Client: The target is a DUF5640 domain-containing protein from Planococcaceae, possibly just one domain of it.

Target sequence: MKWMRVLPIVLLTFLLAACGDSQLNLEGEWDANGSDGVAGSFDFKNNDLLTMDFGAMKFSYEWEVKGNQLHIVDKKDGEVKRDYFYEIEQHDKENITLYELDEDGKRVEGATIKLSK

Starting antibody Fv, numbered sequentially along each chain: VH: DVQLQESGPSLVKPSQTLSLTCSVTGDLIRIPFWSWIRKFPGNRLEYMGYVFEDDEDYYNPSLKSRISITRDTSKNQYYLDLNSVTTEDTATYYCANYFAEYWGQGTLVTVSA VL: DIVLTQSPATLSVTPGNSVSLSCRASQSVSKFLHWYQQKSHESPRLLIKAGDIKMSGIPSRFSGSGSGTDFTLSINSVETEDFGMYFCQQFGSSSATFGGGTKLEIK

Predicted starting complex, target first:
Amino acid sequence: MKWMRVLPIVLLTFLLAACGDSQLNLEGEWDANGSDGVAGSFDFKNNDLLTMDFGAMKFSYEWEVKGNQLHIVDKKDGEVKRDYFYEIEQHDKENITLYELDEDGKRVEGATIKLSK
Amino acid sequence: DVQLQESGPSLVKPSQTLSLTCSVTGDLIRIPFWSWIRKFPGNRLEYMGYVFEDDEDYYNPSLKSRISITRDTSKNQYYLDLNSVTTEDTATYYCANYFAEYWGQGTLVTVSA
Amino acid sequence: DIVLTQSPATLSVTPGNSVSLSCRASQSVSKFLHWYQQKSHESPRLLIKAGDIKMSGIPSRFSGSGSGTDFTLSINSVETEDFGMYFCQQFGSSSATFGGGTKLEIK
């Protein structure tokens, strides 16, 4: 009796967790190629840390994904100093295009970053 | 599109401070880095430094004691001050964004007695 | 500082022929090397970033290759509009040094 009651609850919990995880596919290191001359690597870490490496210049940001939007946040002393929004277009597991969004949530023409593995 | 234009004196005397302005127009929203580059007679290019939004600056070590790069966000302008110039500072001065995709037209500055 | 050595200093070519321009770094810069073209009385124009990535609007006859210390800019079937100075610049170190340039001129 104890065993049968625990099994149904555990199975439901695993199914819900699996569905949630399928929406987070940016994690890991990507080669970055921006339309504005940006070239380097982005490393989306599982602790909401994003590192960008452009050689001599390196940046650390917080990141989160909601739906098809990537939000990148630059904080100083716990306060947002600036942030950026991108629309995510995933072509496959190894190829993504980020489209820069303006304050109205519209794509900025010609402003993209291509990520590849 | 972003456009950059340098302005300032074309002639400066030795020991004075060279002061230049870069005026930025166009789509400015995503370009937080502003840099200065100079081209000497004989086609040698030198990266001078940049300013970042929080007044975090990088200066070429060869210039570090003499150079200052500042900005006025209300005017969409940033500035180069190079102290104690000599004739060896005669060059064409360019402003550019960090990744050097956009360049100003360049301004020739001659340092002469 | 990382020294970039460009060779040759001057390259004379007849339009229609192909050329290769060399940029050699004194230390590895990984992929962090850019190529610029500067024509007379013009500002530099970014051609190639990160060793081999061509900028939008750059003709297909231009290509870049290399990583680490040895980089090449290739121009297939040179056109008269291609004559001018070519510079490399590294972003592997904070000094962001430039090479001395290659002058591409008509033979």

What is the site like?

Consultant: It spans target loops around N33–G40 and F54–M57, neighboring F59, and a charged area with K81, R82 and E100. All structures and binding changes here are computed predictions, not measurements.

Client: What does heavy-chain Y98F + light-chain F32W + light-chain M55E do?

Consultant: Predicted binding is about unchanged, so the start remains the running best. In CDR-H3, heavy-chain 98 rests against target M57 with or without its hydroxyl. The larger CDR-L1 ring, light-chain W32, adds target G40 and D53 to F54 and G55, without evident benefit. Light-chain E55 only grazes the target.

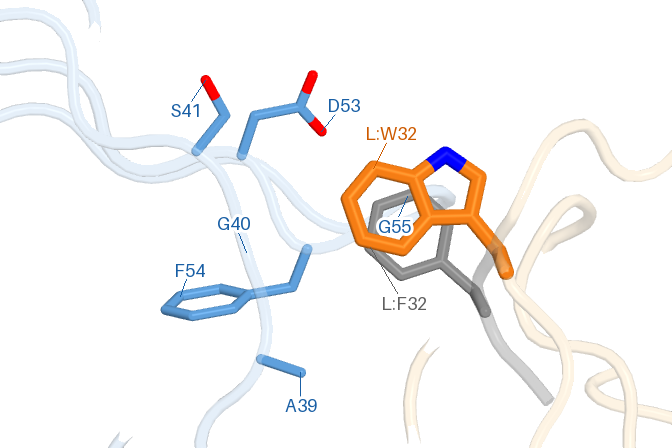
Light-chain F32W, old side chain gray and new orange, with target residues including G40, D53 and F54 in blue. Throughout, dashed lines are the polar contacts of just the one model drawn; a bond that most other predictions lack is treated as absent in the text.

Client: And heavy-chain R30N + heavy-chain F99N + light-chain S93I?

Consultant: Predicted binding is sharply reduced, with no reliable pose. Heavy-chain R30 had formed a salt bridge with target E100, while heavy-chain F99 covered target G37, V38 and F54. Asparagine supplies neither charge nor ring, so either loss could matter.

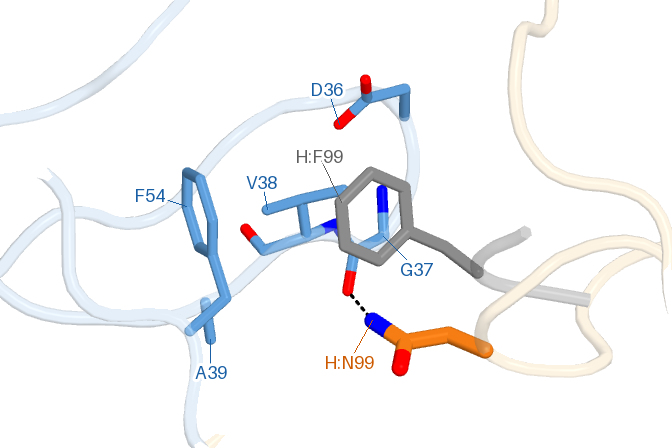
Heavy-chain F99N with target G37, V38 and F54.

Client: What about heavy-chain F52M alone?

Consultant: It is predicted to be harmless, but brings no gain and is not kept. This CDR-H2 position gives up packing against target R82 and merely brushes M57, suggesting its ring is dispensable.

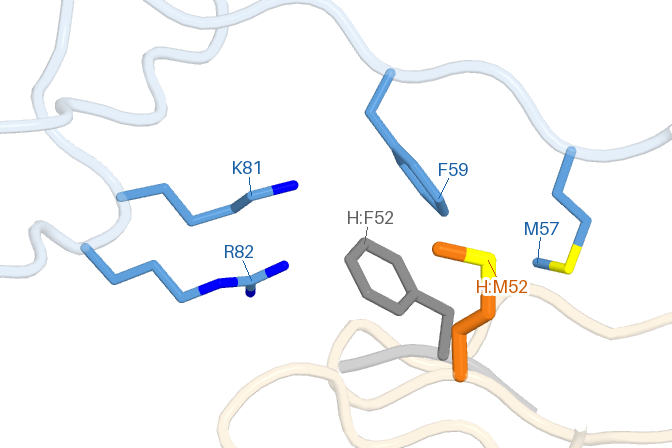
Heavy-chain F52M with target M57, F59 and R82.

Client: How does heavy-chain E53P + heavy-chain F99G + light-chain S93P fare?

Consultant: It is computed to be highly unfavorable, and the antibody cannot be placed with confidence. The replacements remove the heavy-chain E53 charge that paired with target R82, along with the heavy-chain F99 ring. The prolines might also distort their loops, so the cause is unresolved.

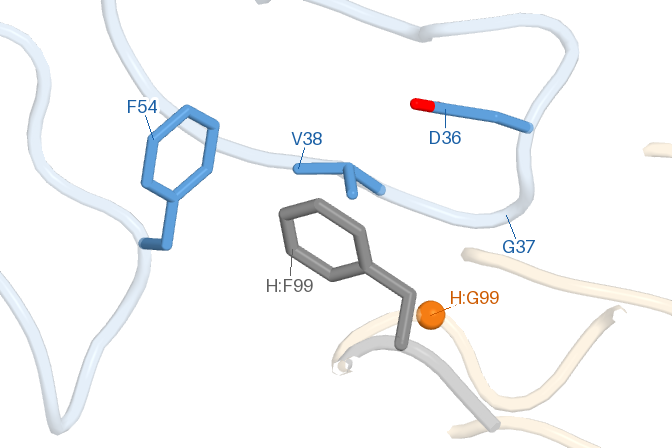
Heavy-chain F99G with target G37, V38 and F54.

Client: And light-chain K49E?

Consultant: This replacement alone is predicted to be very harmful, leaving no dependable pose. Although a framework residue, the lysine hydrogen-bonds to target N33 and the backbone of G34 and V38. Glutamate cannot donate those bonds, and probably dislikes sitting near target D36.

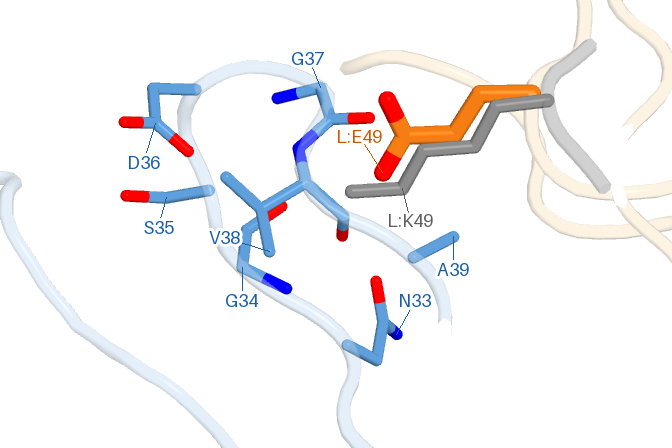
Light-chain K49E, laid onto the earlier design's pose, with target N33 through A39.

Client: What happens with heavy-chain F99M + light-chain F32W + light-chain F91Q?

Consultant: Predicted binding is reduced. Heavy-chain M99 keeps target G37 and V38 but trades F54 for A39. Light-chain W32 again spreads wider, and light-chain Q91 retains the backbone hydrogen bond to target A56. Lost aromatic packing on target F54 is plausibly the cost, though it is not isolated.

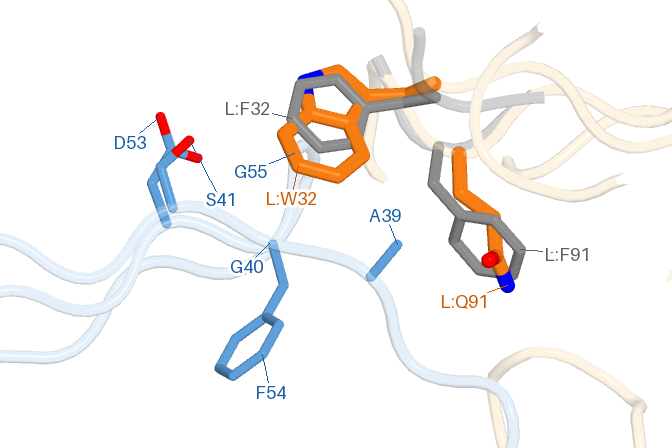
Light-chain F32W + light-chain F91Q with target G40, D53, F54 and G55.

Client: What of heavy-chain Y50D + light-chain S93L + light-chain S94A?

Consultant: That design is computed to be unfavorable. Heavy-chain 50 loses its faint touch on target M57, while both light-chain positions still skim target A56. Such small contact changes do not explain the result.

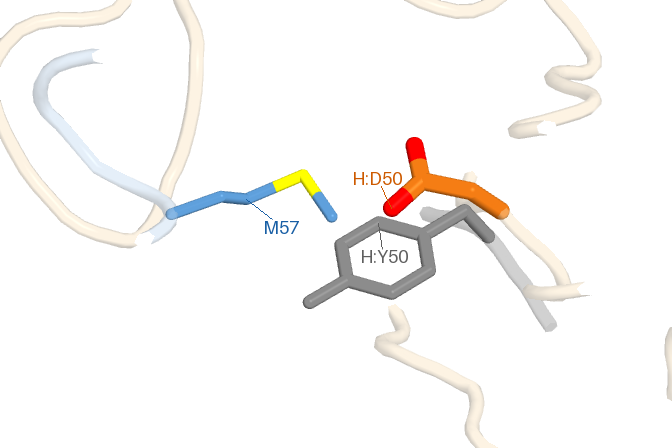
Heavy-chain Y50D with target M57.

Client: And heavy-chain F52Y + heavy-chain F99L + light-chain A50G?

Consultant: It is predicted to be harmful, so the start still stands. Heavy-chain Y52 shifts from target R82 to F59, and light-chain 50 remains marginal. Heavy-chain L99 holds target G37 and V38 but, like methionine, misses F54. Hydrophobicity alone may be insufficient there.

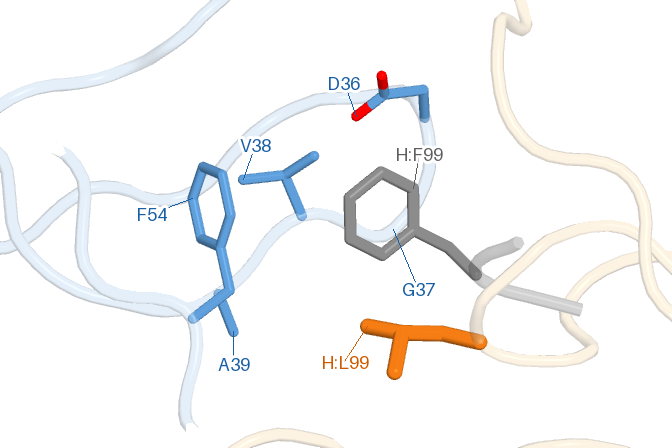
Heavy-chain F99L with target G37, V38 and F54.

Client: How about heavy-chain I29R + heavy-chain P32R + light-chain S94L?

Consultant: Predicted binding is improved, and this becomes the running best. Neither CDR-H1 position had a steady contact. Now heavy-chain R32 lies against target Y84 and forms a salt bridge with E100, while heavy-chain R29 grazes target D102 and V108. Light-chain L94 packs against target A56 and M57, where serine hardly reached. Elsewhere, heavy-chain D55 pairs with target R82. Both charge pairing and nonpolar coverage may contribute.

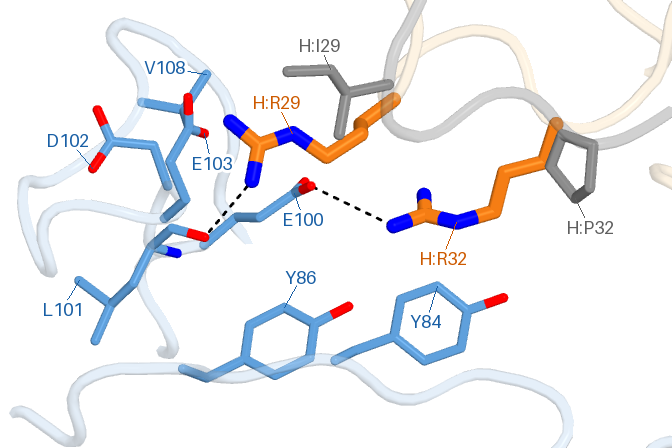
Heavy-chain I29R + heavy-chain P32R with target Y84, E100, D102 and V108.

Client: On that background, what does light-chain F91I do?

Consultant: It is predicted to be helpful and is carried forward. This CDR-L3 position keeps its backbone bond to target A56, so the differences lie elsewhere. Light-chain K31 now meets target G40, and light-chain K49 gains a hydrogen bond to the target D36 backbone as heavy-chain E101 loses one. The smaller side chain may let its neighbors settle better.

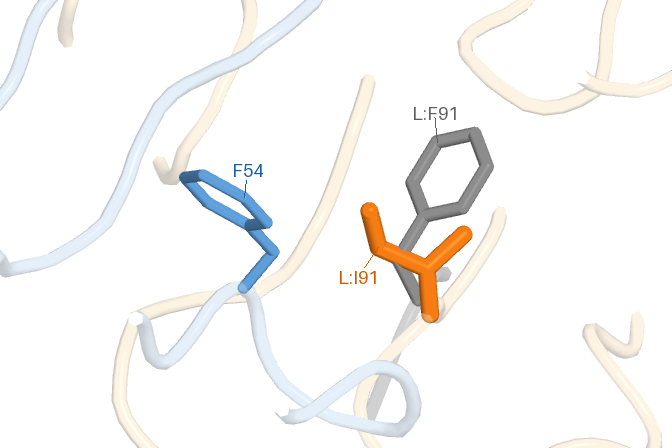
Light-chain F91I with target F54.

Client: And heavy-chain E53D + light-chain G92Y + light-chain S93T?

Consultant: Predicted binding is essentially unchanged, and the running best stays. The shorter heavy-chain D53 keeps the salt bridge to target R82 but loses packing there. Light-chain Y92 gains a backbone bond to target A56, which light-chain 93 still only brushes. These effects may be minor or may cancel.

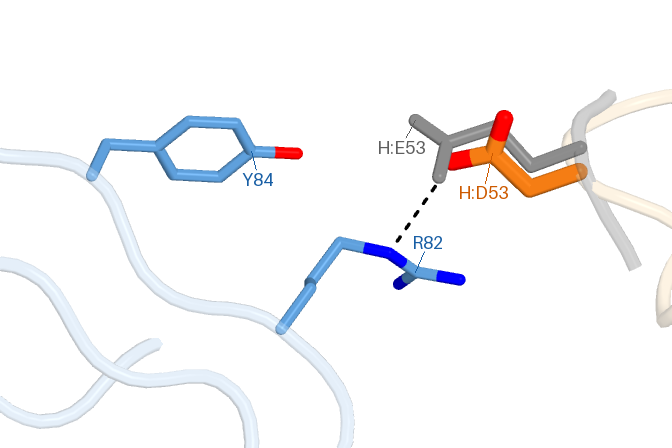
Heavy-chain E53D with target R82 and Y84.

Client: What comes of heavy-chain F99W + heavy-chain E101N + light-chain F32W?

Consultant: The combination is computed to be unfavorable. Heavy-chain W99 retains target V38 and F54 but loses G37. Heavy-chain N101 removes a like charge beside target D36, yet sacrifices packing there and a hydrogen bond to the G37 backbone. Light-chain W32 picks up target G40 as light-chain K31 loses it. A looser fit along this loop may outweigh any relief of repulsion.

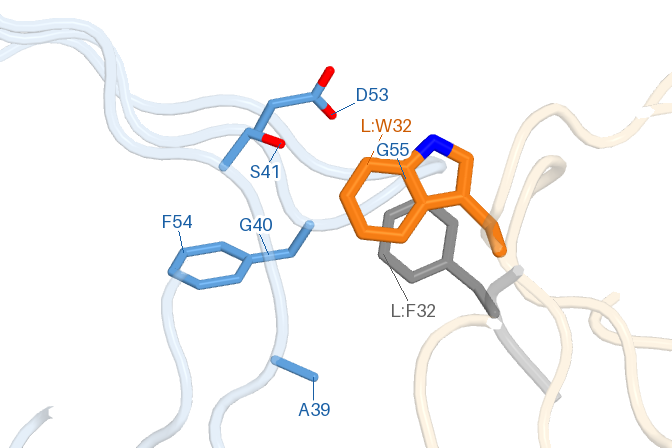
Light-chain F32W with target G40, D53, F54 and G55.

Client: And heavy-chain F33L + light-chain F32D + light-chain I53V?

Consultant: Predicted binding is greatly reduced, and no trustworthy pose emerges. Previously, heavy-chain F33 covered target M57 and F59, light-chain F32 lay on target D53 through G55, and light-chain I53 met target N33. All shrink, and the new aspartate may repel target D53.

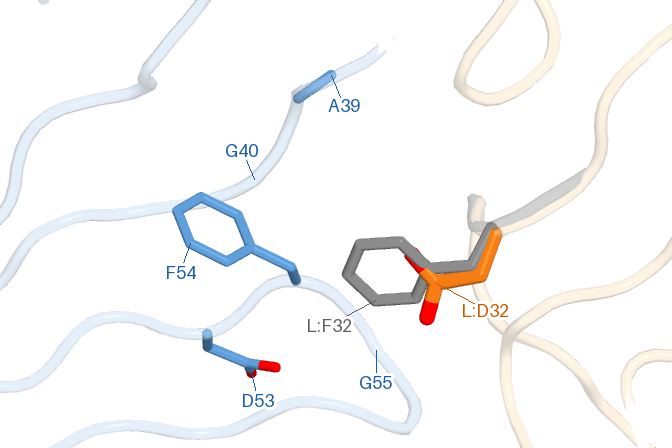
Light-chain F32D, laid onto the earlier design's pose, with target D53, F54 and G55.

Client: What about heavy-chain F52D + heavy-chain Y98F + heavy-chain A100G?

Consultant: This is computed to be favorable and becomes the running best. Heavy-chain F98 reaches target A56 as well as M57. Heavy-chain D52 gives up target F59, and heavy-chain 100 still has no steady contact. Salt bridges rearrange: heavy-chain D54 takes over target K81 and R82 from heavy-chain D55, and heavy-chain R29 pairs with target E100. The loops may be reseating, but no single replacement can be credited.

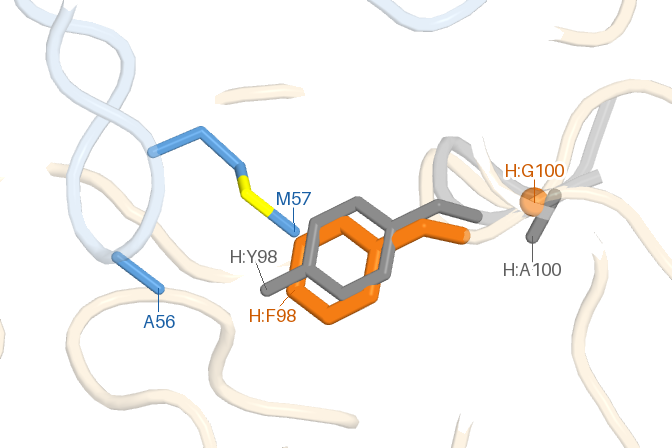
Heavy-chain Y98F + heavy-chain A100G with target A56 and M57.

Client: And heavy-chain R29G + heavy-chain R30Y + light-chain G92S?

Consultant: Predicted binding is reduced. Both arginines had paired with target E100, whereas glycine makes no steady contact and tyrosine only skims that area. Light-chain S92 adds a backbone bond to target A56, apparently too little to offset the lost charge pairing.

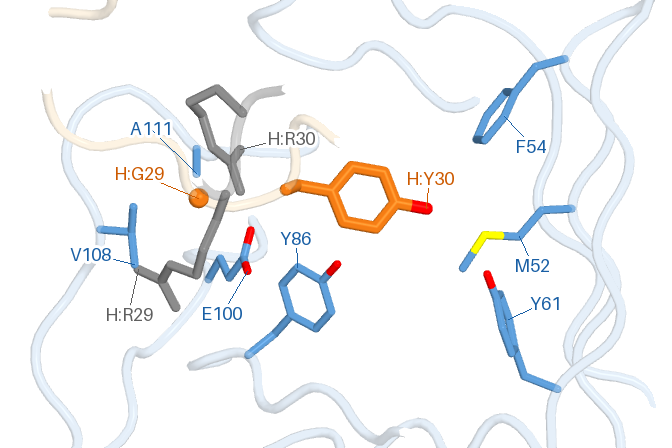
Heavy-chain R29G + heavy-chain R30Y, the old binder laid onto the new pose, with target Y86, E100 and A111.

Client: Which design is best overall?

Consultant: The one carrying heavy-chain I29R + P32R + F52D + Y98F + A100G and light-chain F91I + S94L. Its predicted binding is greatly improved over the start, with a confidently modelled interface.

Its sequence: VH: DVQLQESGPSLVKPSQTLSLTCSVTGDLRRIRFWSWIRKFPGNRLEYMGYVDEDDEDYYNPSLKSRISITRDTSKNQYYLDLNSVTTEDTATYYCANFFGEYWGQGTLVTVSA VL: DIVLTQSPATLSVTPGNSVSLSCRASQSVSKFLHWYQQKSHESPRLLIKAGDIKMSGIPSRFSGSGSGTDFTLSINSVETEDFGMYFCQQIGSLSATFGGGTKLEIK

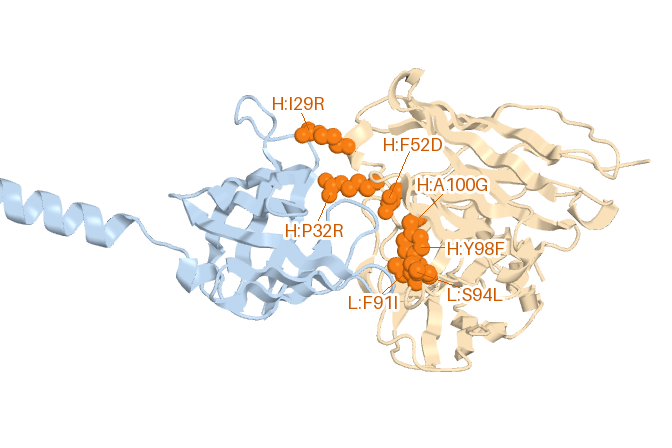
The final complex, target pale blue and binder pale orange, with side chains that differ from the start as orange spheres.

Client: So what does this target want from a binder?

Consultant: The predictions favor matched charges: arginines at heavy-chain 29, 30 and 32 around target E100 and Y84, and acids at heavy-chain 53 and 54 facing target K81 and R82. Over target F54 through F59, they favor nonpolar cover from phenylalanines at heavy-chain 33, 98 and 99 and light-chain 32, plus light-chain L94. Single replacements give the clearest support to light-chain K49, which donates hydrogen bonds to target N33 and the adjoining loop, and to light-chain I91 over phenylalanine.

They argue against an acid at light-chain 49 and, less directly, against one at light-chain 32 or stripping the CDR-H1 arginines. Heavy-chain F99 also looks worth keeping: every design replacing it has reduced predicted binding, although each carries other replacements too.